Changes to a designed minibinder against LicT

The target was the BglG family transcription antiterminator LicT from Mediterraneibacter.

Target sequence: MQITRVLNTNAVLSADSDSNEIVLLGRGIGFKARPGDNVDETKIEKRFTLNDKKQLSRFRELLEQIPSEYIFVAEQAISFAKRFYNLQLNESIHISLADHLHSAVENAKLGIQIPNSLLLDIKQYYPREYEIGQQTITFVDDRLHIKLPEDEWGFVAMHFVNAQYGKENTNIKKIITFVRDVNNFILNELDIKPDEDSLFYHRYMTHLNFFAQRVAGGVHYSDDNDIELSLLKKHYREEYKVSCDVANYIKKNYHFKPNKDEIMYLTIHLAHITRHAV

Starting minibinder: ESIKEEFEEAKKELKEEFERAEKELDDGDGDPFEEFLDAADDALANFDDFRRRFYARFGFFFDDDDDEELNELLSRLMRLLARLFRRLLRRLER

Predicted structure:
């Protein structure tokens, strides 16, 4: 594998077998290296196969602007999240997390503390991401000897939530508050206590997150298959009624009308969590 | 484009999944409503897994036309579930 460009002492560009650009990170991987040299594969700590030229440009710019230590801490956190929780994460997190950690440490050095108004909601509804946030701040302390406050566990968690469910320009705060508000409404209407450790609750929460993302995006679509669903509505009448009440709640509070397919999708999830309620 | 090809492949896989589910339902001898709900749960989980992988890979390229394609796939899923449920009800009449 040959170096096509040296970005800095700790980062080089190369190409994969399909001639796609690869960013290779490793301590000293670019030291005294030149284009055309073979990559010292023993120094590769992380590789990025970047499919998006915009993301590649942003990543190159970031590597020039901030100390590489923040990139390595972010990579350690992302590796932890993938290894322990098997998360599917958009590649933008490599940029957004490193940039955030740099800003958070700089704020801490200036005595600036930014409170996270969603910290308790994140802990309750995104416990895996909250734990990743806690571990990330431990990595920051270990590497940079700066102990960031618990609010930063929440901010880091928000980056991991956004990398799973967000699109470009997603308002992650809106996704988190939607999930909280709609879940509370549903559980009150069903009058159930779900088994929060069950696979069915987990799948239901995943659905709520993607539903939140659609509502945050404000995309409207057609609603023309009602007749085909009539038998399902009749059989799951109670769950369907709650789903319609949810749709009215969302219309009132988020100015978004879910289509009939989203209502039926929710209805099936409610049937599962109801059957397996504690 | 690559995104449109992903959606067309997903539609084919969804159709094949439900053809298999219909055959299993015809041959089943358990509680037909439980069998339907299990099949529906599996189908919804597969769709959510497709969405998760899709957003991980393409989330920053995603536009309003791509949201419409995703909605079309969801609509297909719901129509296939409705068809499966009608097949279940016909089994109960035997």
């Amino acid at each position: 594998m040959q170096i096509t460009r040296v970005l800095n002492t700790n980062a080089v560009l190369s190409a994969d077998s399909d001639s796609n650009e690869i960013v290779l990170l490793g301590r000293g991987i670019g030291f005294k290296a030149r284009p055309g040299d073979n990559v010292d594969e023993t120094k590769i700590e992380k590789r990025f196969t970047l499919n998006d030229k915009k993301q590649l440009s942003r990543f190159r710019e970031l590597l020039e602007q901030i100390p590489s230590e923040y990139i390595f801490v972010a990579e350690q956190a992302i590796s932890f999240a993938k290894r322990f929780y098997n998360l599917q994460l958009n590649e933008s997190i490599h940029i957004s997390l490193a940039d955030h950690l740099h800003s958070a440490v700089e704020n801490a050095k200036l005595g600036i503390q930014i409170p996270n108004s969603l910290l308790l909601d994140i802990k309750q509804y995104y416990p895996r991401e909250y734990e990743i946030g806690q571990q990330t701040i431990t990595f920051v302390d270990d590497r940079l000897h700066i102990k960031l406050p618990e609010d930063e566990w929440g901010f880091v968690a928000m980056h991991f939530v956004n990398a799973q469910y967000g699109k470009e320009n997603t308002n992650i705060k809106k996704i988190i508050t939607f999930v909280r508000d709609v879940n509370n409404f549903i559980l009150n209407e069903l009058d159930i206590k779900p088994d929060e450790d069950s696979l069915f609750y987990h799948r239901y929460m995943t659905h709520l997150n993607f539903f939140a993302q659609r509502v945050a995006g404000g995309v409207h679509y057609s609603d023309d298959n009602d007749i085909e669903l009539s038998l399902l509505k009749k059989h799951y009448r109670e769950e369907y009624k709650v789903s319609c009440d949810v749709a009215n709640y969302i219309k009132k509070n988020y100015h978004f009308k879910p289509n009939k397919d989203e209502i039926m999708y929710l209805t099936i999830h409610l049937a599962h969590i109801t059957r397996h309620a504690v | 484009e690559s995104i449109k090809e992903e959606f067309e492949e997903a539609k084919k896989e969804l159709k094949e999944e439900f053809e298999r589910a219909e055959k299993e339902l015809d041959d089943g001898d358990g509680d037909p409503f439980e069998e339907f709900l299990d099949a529906a749960d599996d189908a919804l989980a597969n769709f959510d897994d497709f969405r998760r992988r899709f957003y991980a890979r393409f989330g920053f390229f995603f536009d309003d036309d791509d949201d419409e394609e995703l909605n079309e796939l969801l609509s297909r899923l719901m129509r296939l579930l409705a068809r499966l449920f009608r097949r279940l009800l016909r089994r109960l009449e035997r």

All structures and outcomes below were predicted by computation, and none was checked in the laboratory.

Mutant 1. L44I/N71E changed two helices of the binder. L44, in helix 2, lay against the target's Y265, I268 and H269, while N71, in helix 3, touched the target's Y221. The pair was predicted to be harmless but no better, so the starting sequence remained the working design. I44 kept Y265 and I268 but lost H269, and E71 traded Y221 for a salt bridge to the target's K167 and contact with its V219. Isoleucine probably preserved enough of leucine's hydrophobic fit, although a loss and a gain may also have cancelled.

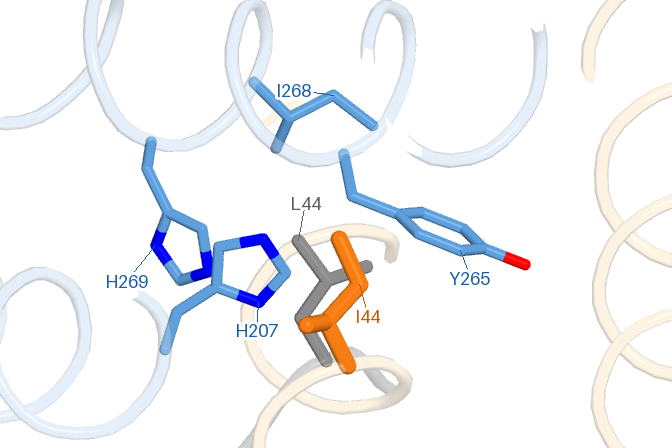
L44I beside target H207, Y265, I268 and H269, with the old side chain in gray, the new one in orange and target residues in blue. In every panel, a dashed line is a polar contact in that particular model; the text counts only contacts that most of the models share.

Mutant 2. R53Y replaced a helix 2 arginine that only grazed the target's Q88. The modelled interaction got weaker, and the change was dropped. Y53 found no lasting partner, and the binder's neighboring R52 lost its own contact with Q88. The ring may have disturbed this edge of the interface while adding nothing to it.

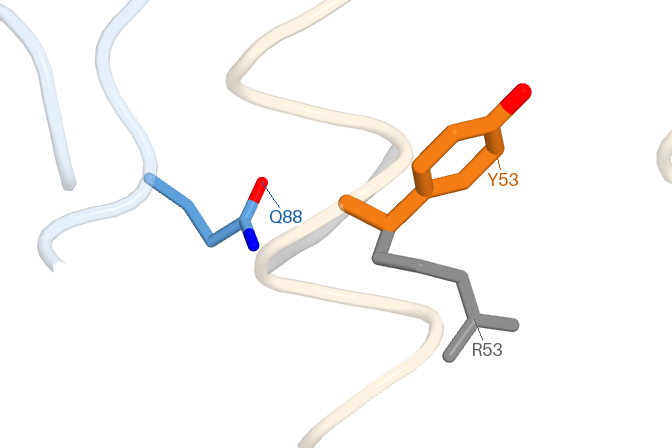
R53Y near target Q88.

Mutant 3. A45Y/S75K enlarged two small binder residues: A45 rested on the target's R203, and S75, in helix 3, brushed its D261. The mutant scored level with the working design and was not kept. Y45 still met R203, K75 reached the target's D224, and the binder's R52 lost its hydrogen bond to target T206. Both positions apparently had room for larger side chains, without net benefit.

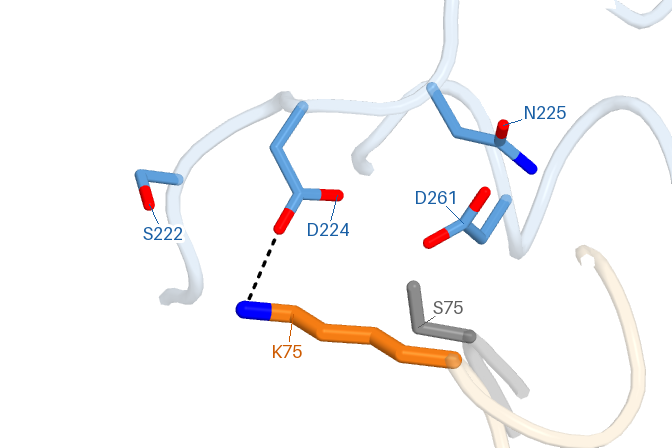
S75K with target S222, D224, N225 and D261.

Mutant 4. R52A/A56P altered the end of helix 2. R52 touched the target's Q88 and F210 and hydrogen-bonded to its T206; A56 sat against target Q88 and L89, with a backbone hydrogen bond to N90. This combination was predicted to be harmful and was set aside. The binder could not be placed reliably, leaving the new contacts unknown. Alanine removes most of arginine's reach, and proline tends to distort a helix, so either could have been responsible.

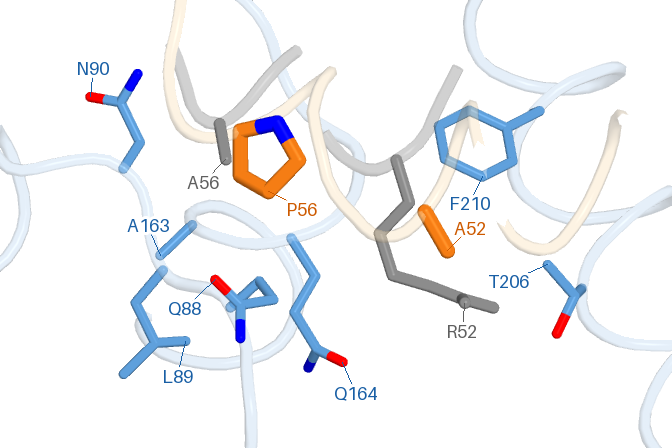
R52A and A56P with target Q88, L89, N90, T206 and F210 among the surrounding residues.

Mutant 5. L37F/L44Y put aromatic rings in place of two helix 2 leucines. L37 nestled among the target's Y236, A271, H272 and R275, and L44 against its Y265, I268 and H269. The mutant scored below the working design and was discarded. The binder shifted: F37 now met target R203, I268, H269 and H272, while Y44 moved to T206, H207 and F210, hydrogen-bonding to H207. Binder F33, F36 and A45 lost their contacts with target H235, L232 and R203, respectively. One or both rings were probably too bulky for the original fit.

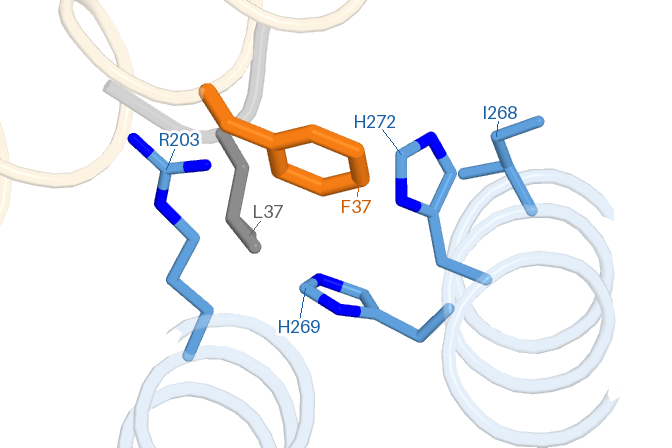
L37F with target R203, I268, H269 and H272, the earlier binder superimposed on the mutant's pose.

Mutant 6. A56Y, made alone, enlarged the alanine beside the target's Q88, L89 and N90. The modelled interaction became much weaker, and alanine stayed. No dependable binding arrangement emerged. Since the binder's backbone came close enough here to hydrogen-bond to N90, there was likely no space for a tyrosine.

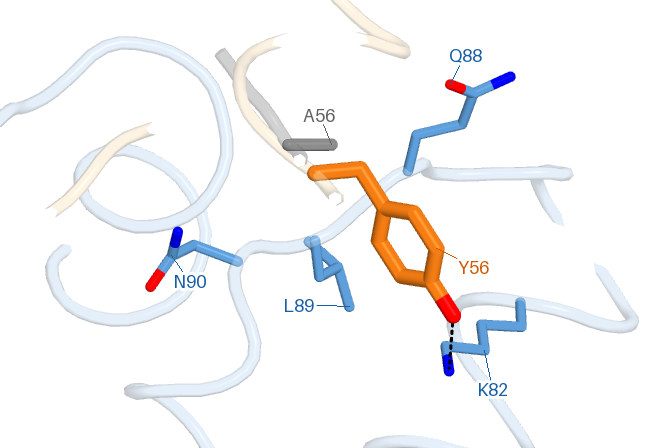
A56Y with target K82, Q88, L89 and N90.

Mutant 7. In D41Y/F85K, the binder gave up an aspartate that formed a salt bridge with target R203 and touched F200 and H272, along with a helix 3 phenylalanine that lay on target L231 and L232. Together the changes were predicted to be very harmful, and neither was retained. The binder's placement became uncertain. Tyrosine may have crowded the space around position 41, or lysine may have put a charge into a hydrophobic contact; this mutant could not separate the two.

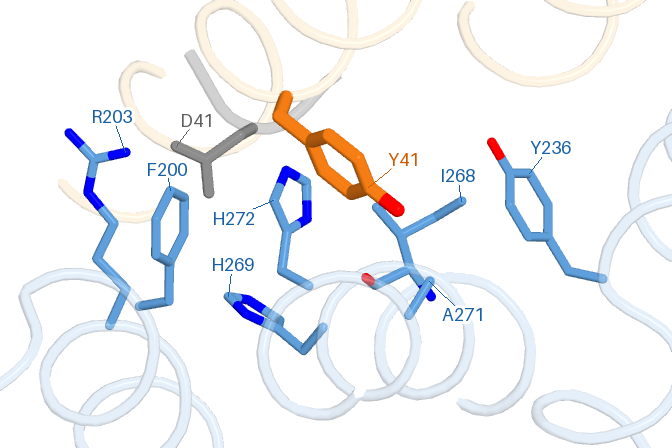
D41Y superimposed on the earlier design's pose, with target residues including F200, R203 and H272.

Mutant 8. E34K/S75A reversed the charge of a helix 2 glutamate paired with the target's R275 and trimmed the serine that skimmed its D261. It scored below the working design, which stayed unchanged. K34 still lay beside R275, now positive against positive, whereas A75 grazed D261 much as serine had. Replacing attraction with repulsion was the likelier cause, though it was not tested alone.

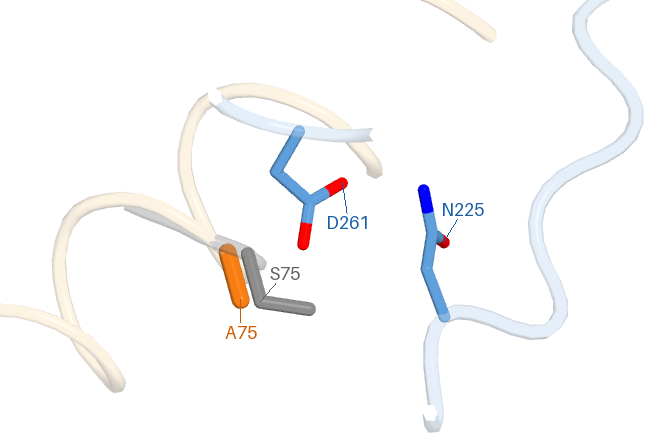
S75A near target N225 and D261.

Mutant 9. R52V/F62Q replaced the arginine contacting target Q88, T206 and F210, and a phenylalanine in the loop after helix 2 that had no consistent target partner. The modelled interaction grew stronger, and this became the working design. V52 kept Q88 and F210 without the T206 hydrogen bond, and Q62 lightly touched the target's E168. A compact hydrophobic residue may have suited F210, and a polar one the loop, but the gain belonged to the pair.

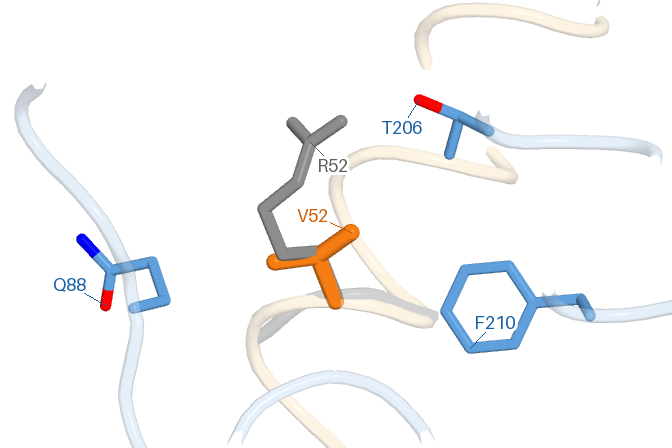
R52V with target Q88, T206 and F210.

Mutant 10. D38Y/D67Q removed two binder aspartates. D38, in helix 2, just reached the target's H272; D67, in helix 3, no longer held its starting salt bridge to target K167. The pair was predicted to be helpful and was carried forward. Y38 lay against target F200 and H272, while Q67 brushed E168. The binder's loop also engaged more closely: G59 formed a backbone-to-backbone hydrogen bond with target E168, F60 made a backbone hydrogen bond with Q55, and Q62 touched K54. Aromatic packing and less negative charge near E168 could both have contributed.

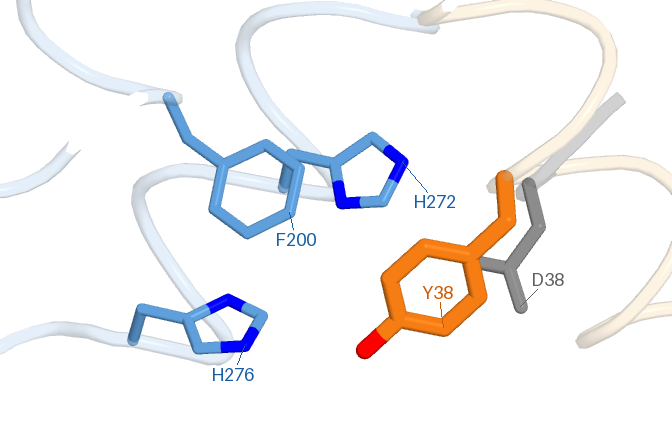
D38Y with target F200, H272 and H276.

Mutant 11. D48Q lengthened and neutralized a helix 2 residue that rested against the target's T206 and F210. It scored far below the working design, so aspartate was retained. Q48 left F210, touched target T206 and H207, and hydrogen-bonded to H269, while binder R51 gained a hydrogen bond to target Q213. However, the loop contacts gained in mutant 10 disappeared. The longer side chain may have nudged the binder enough to loosen its loop, and the new hydrogen bonds did not compensate.

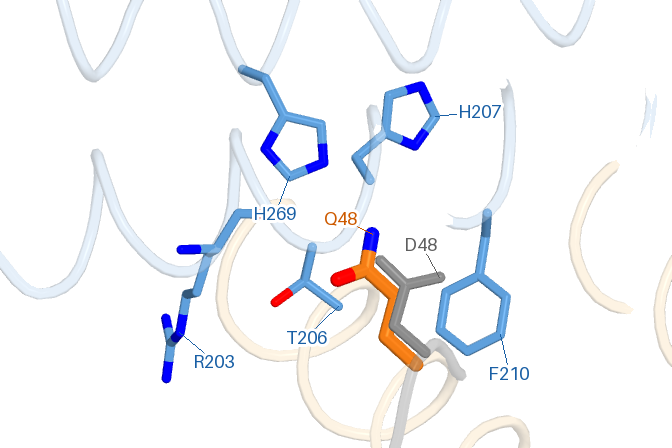
D48Q with target R203, T206, H207, F210 and H269.

Mutant 12. R57E/R83Q replaced two binder arginines: R57, in helix 2, grazed the target's N90, and R83, in helix 3, had no regular target contact. The modelled interaction weakened, and both arginines stayed. E57 only brushed target N51, and Q83 remained unengaged. Binder F33 gained contact with target L231, but G59 lost its bond to E168 and Q62 left K54. The loop's loosening may have mattered, though contacts at the changed positions did not explain it.

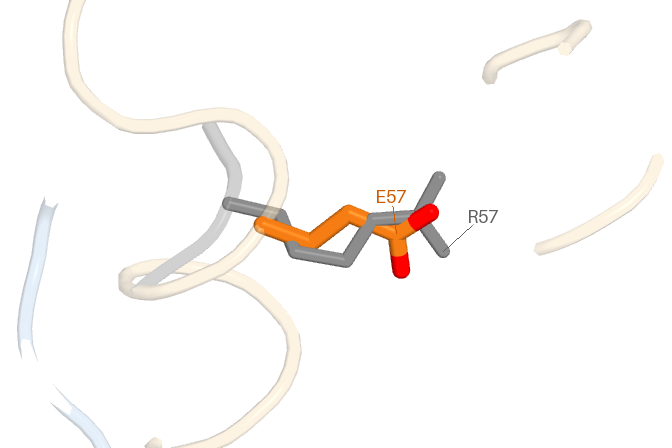
R57E, with no target residue near enough to be drawn.

Mutant 13. D41S shortened the aspartate that touched target F200 and H272 and formed a salt bridge with R203. The change was predicted to be helpful, giving a new working design. S41 hydrogen-bonded to R203 and still touched H272. Binder F33 gained target L231, while in helix 3, S75 and M78 left target Y221 and R86 lost a salt bridge to D224. A small polar residue probably fitted this spot more easily, which would also agree with the poor result of the mutant containing D41Y.

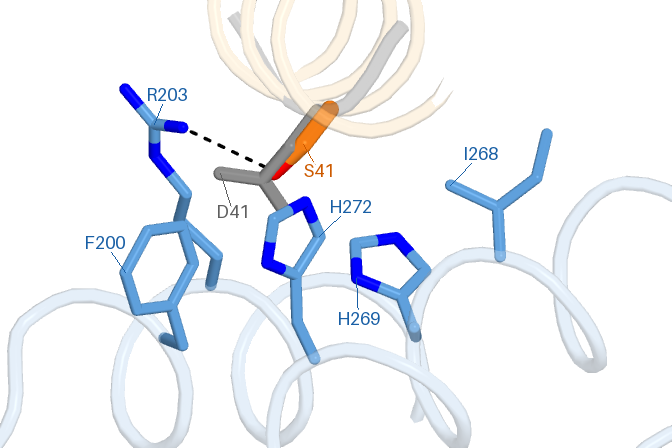
D41S with target F200, R203, I268, H269 and H272.

Mutant 14. V52I added a carbon to the valine lying against target Q88 and F210. This was predicted to be harmless, with no clear gain, and valine was kept. I52 had the same partners; elsewhere, binder Q62 hydrogen-bonded to target R58 and M78 regained target Y221. Either branched hydrophobic residue seemed adequate here.

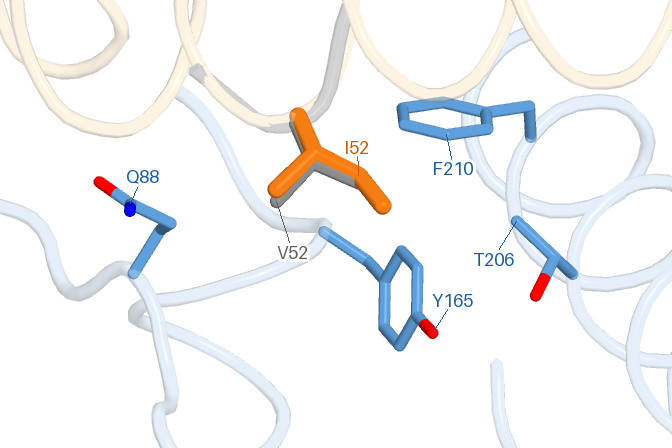
V52I with target Q88, Y165, T206 and F210.

The best design carried D38Y/D41S/R52V/F62Q/D67Q. It scored far above the start, with a confidently predicted interface.

Final sequence: ESIKEEFEEAKKELKEEFERAEKELDDGDGDPFEEFLYAASDALANFDDFRVRFYARFGFFQDDDDQEELNELLSRLMRLLARLFRRLLRRLER

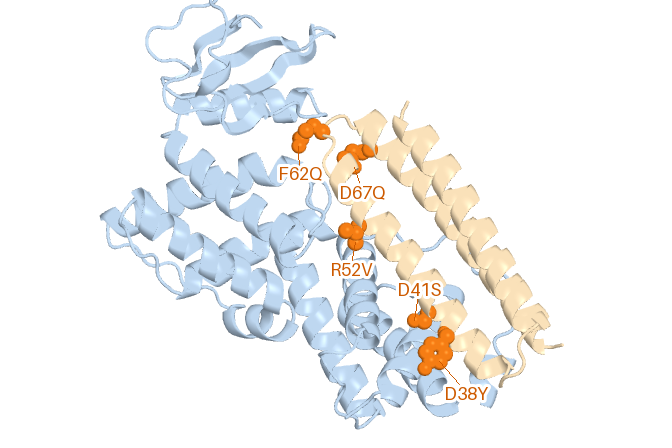
The final complex, with the target in pale blue, the binder in pale orange and changed side chains as orange spheres.

Against LicT, the predictions favor a closely fitting helix 2. Binder positions 37 and 44 suit aliphatic side chains, against target Y236, I268 and H272 and against Y265 and I268, respectively. The favored design has an aromatic at 38 for target F200 and H272, a small hydrogen-bonding residue at 41 for R203, and acids at 34 and 42 for R275 and R203. Aspartate is preferred over glutamine at 48, valine or isoleucine suits 52 beside target F210, and 56 should stay small. Binder Y55 and the loop from G59 to Q62 add hydrogen bonds and packing around target N90 and E168, while helix 3 supplies hydrophobic residues, including F85 and L89, for target Y265 and L232.

The predictions argue against tyrosine at binder positions 53 and 56 and glutamine at 48. With less certainty, because these changes came in pairs, they also disfavor rings at 37, 41 and 44, lysine at 34 or 85, alanine at 52, proline at 56, and replacing the arginines at 57 and 83.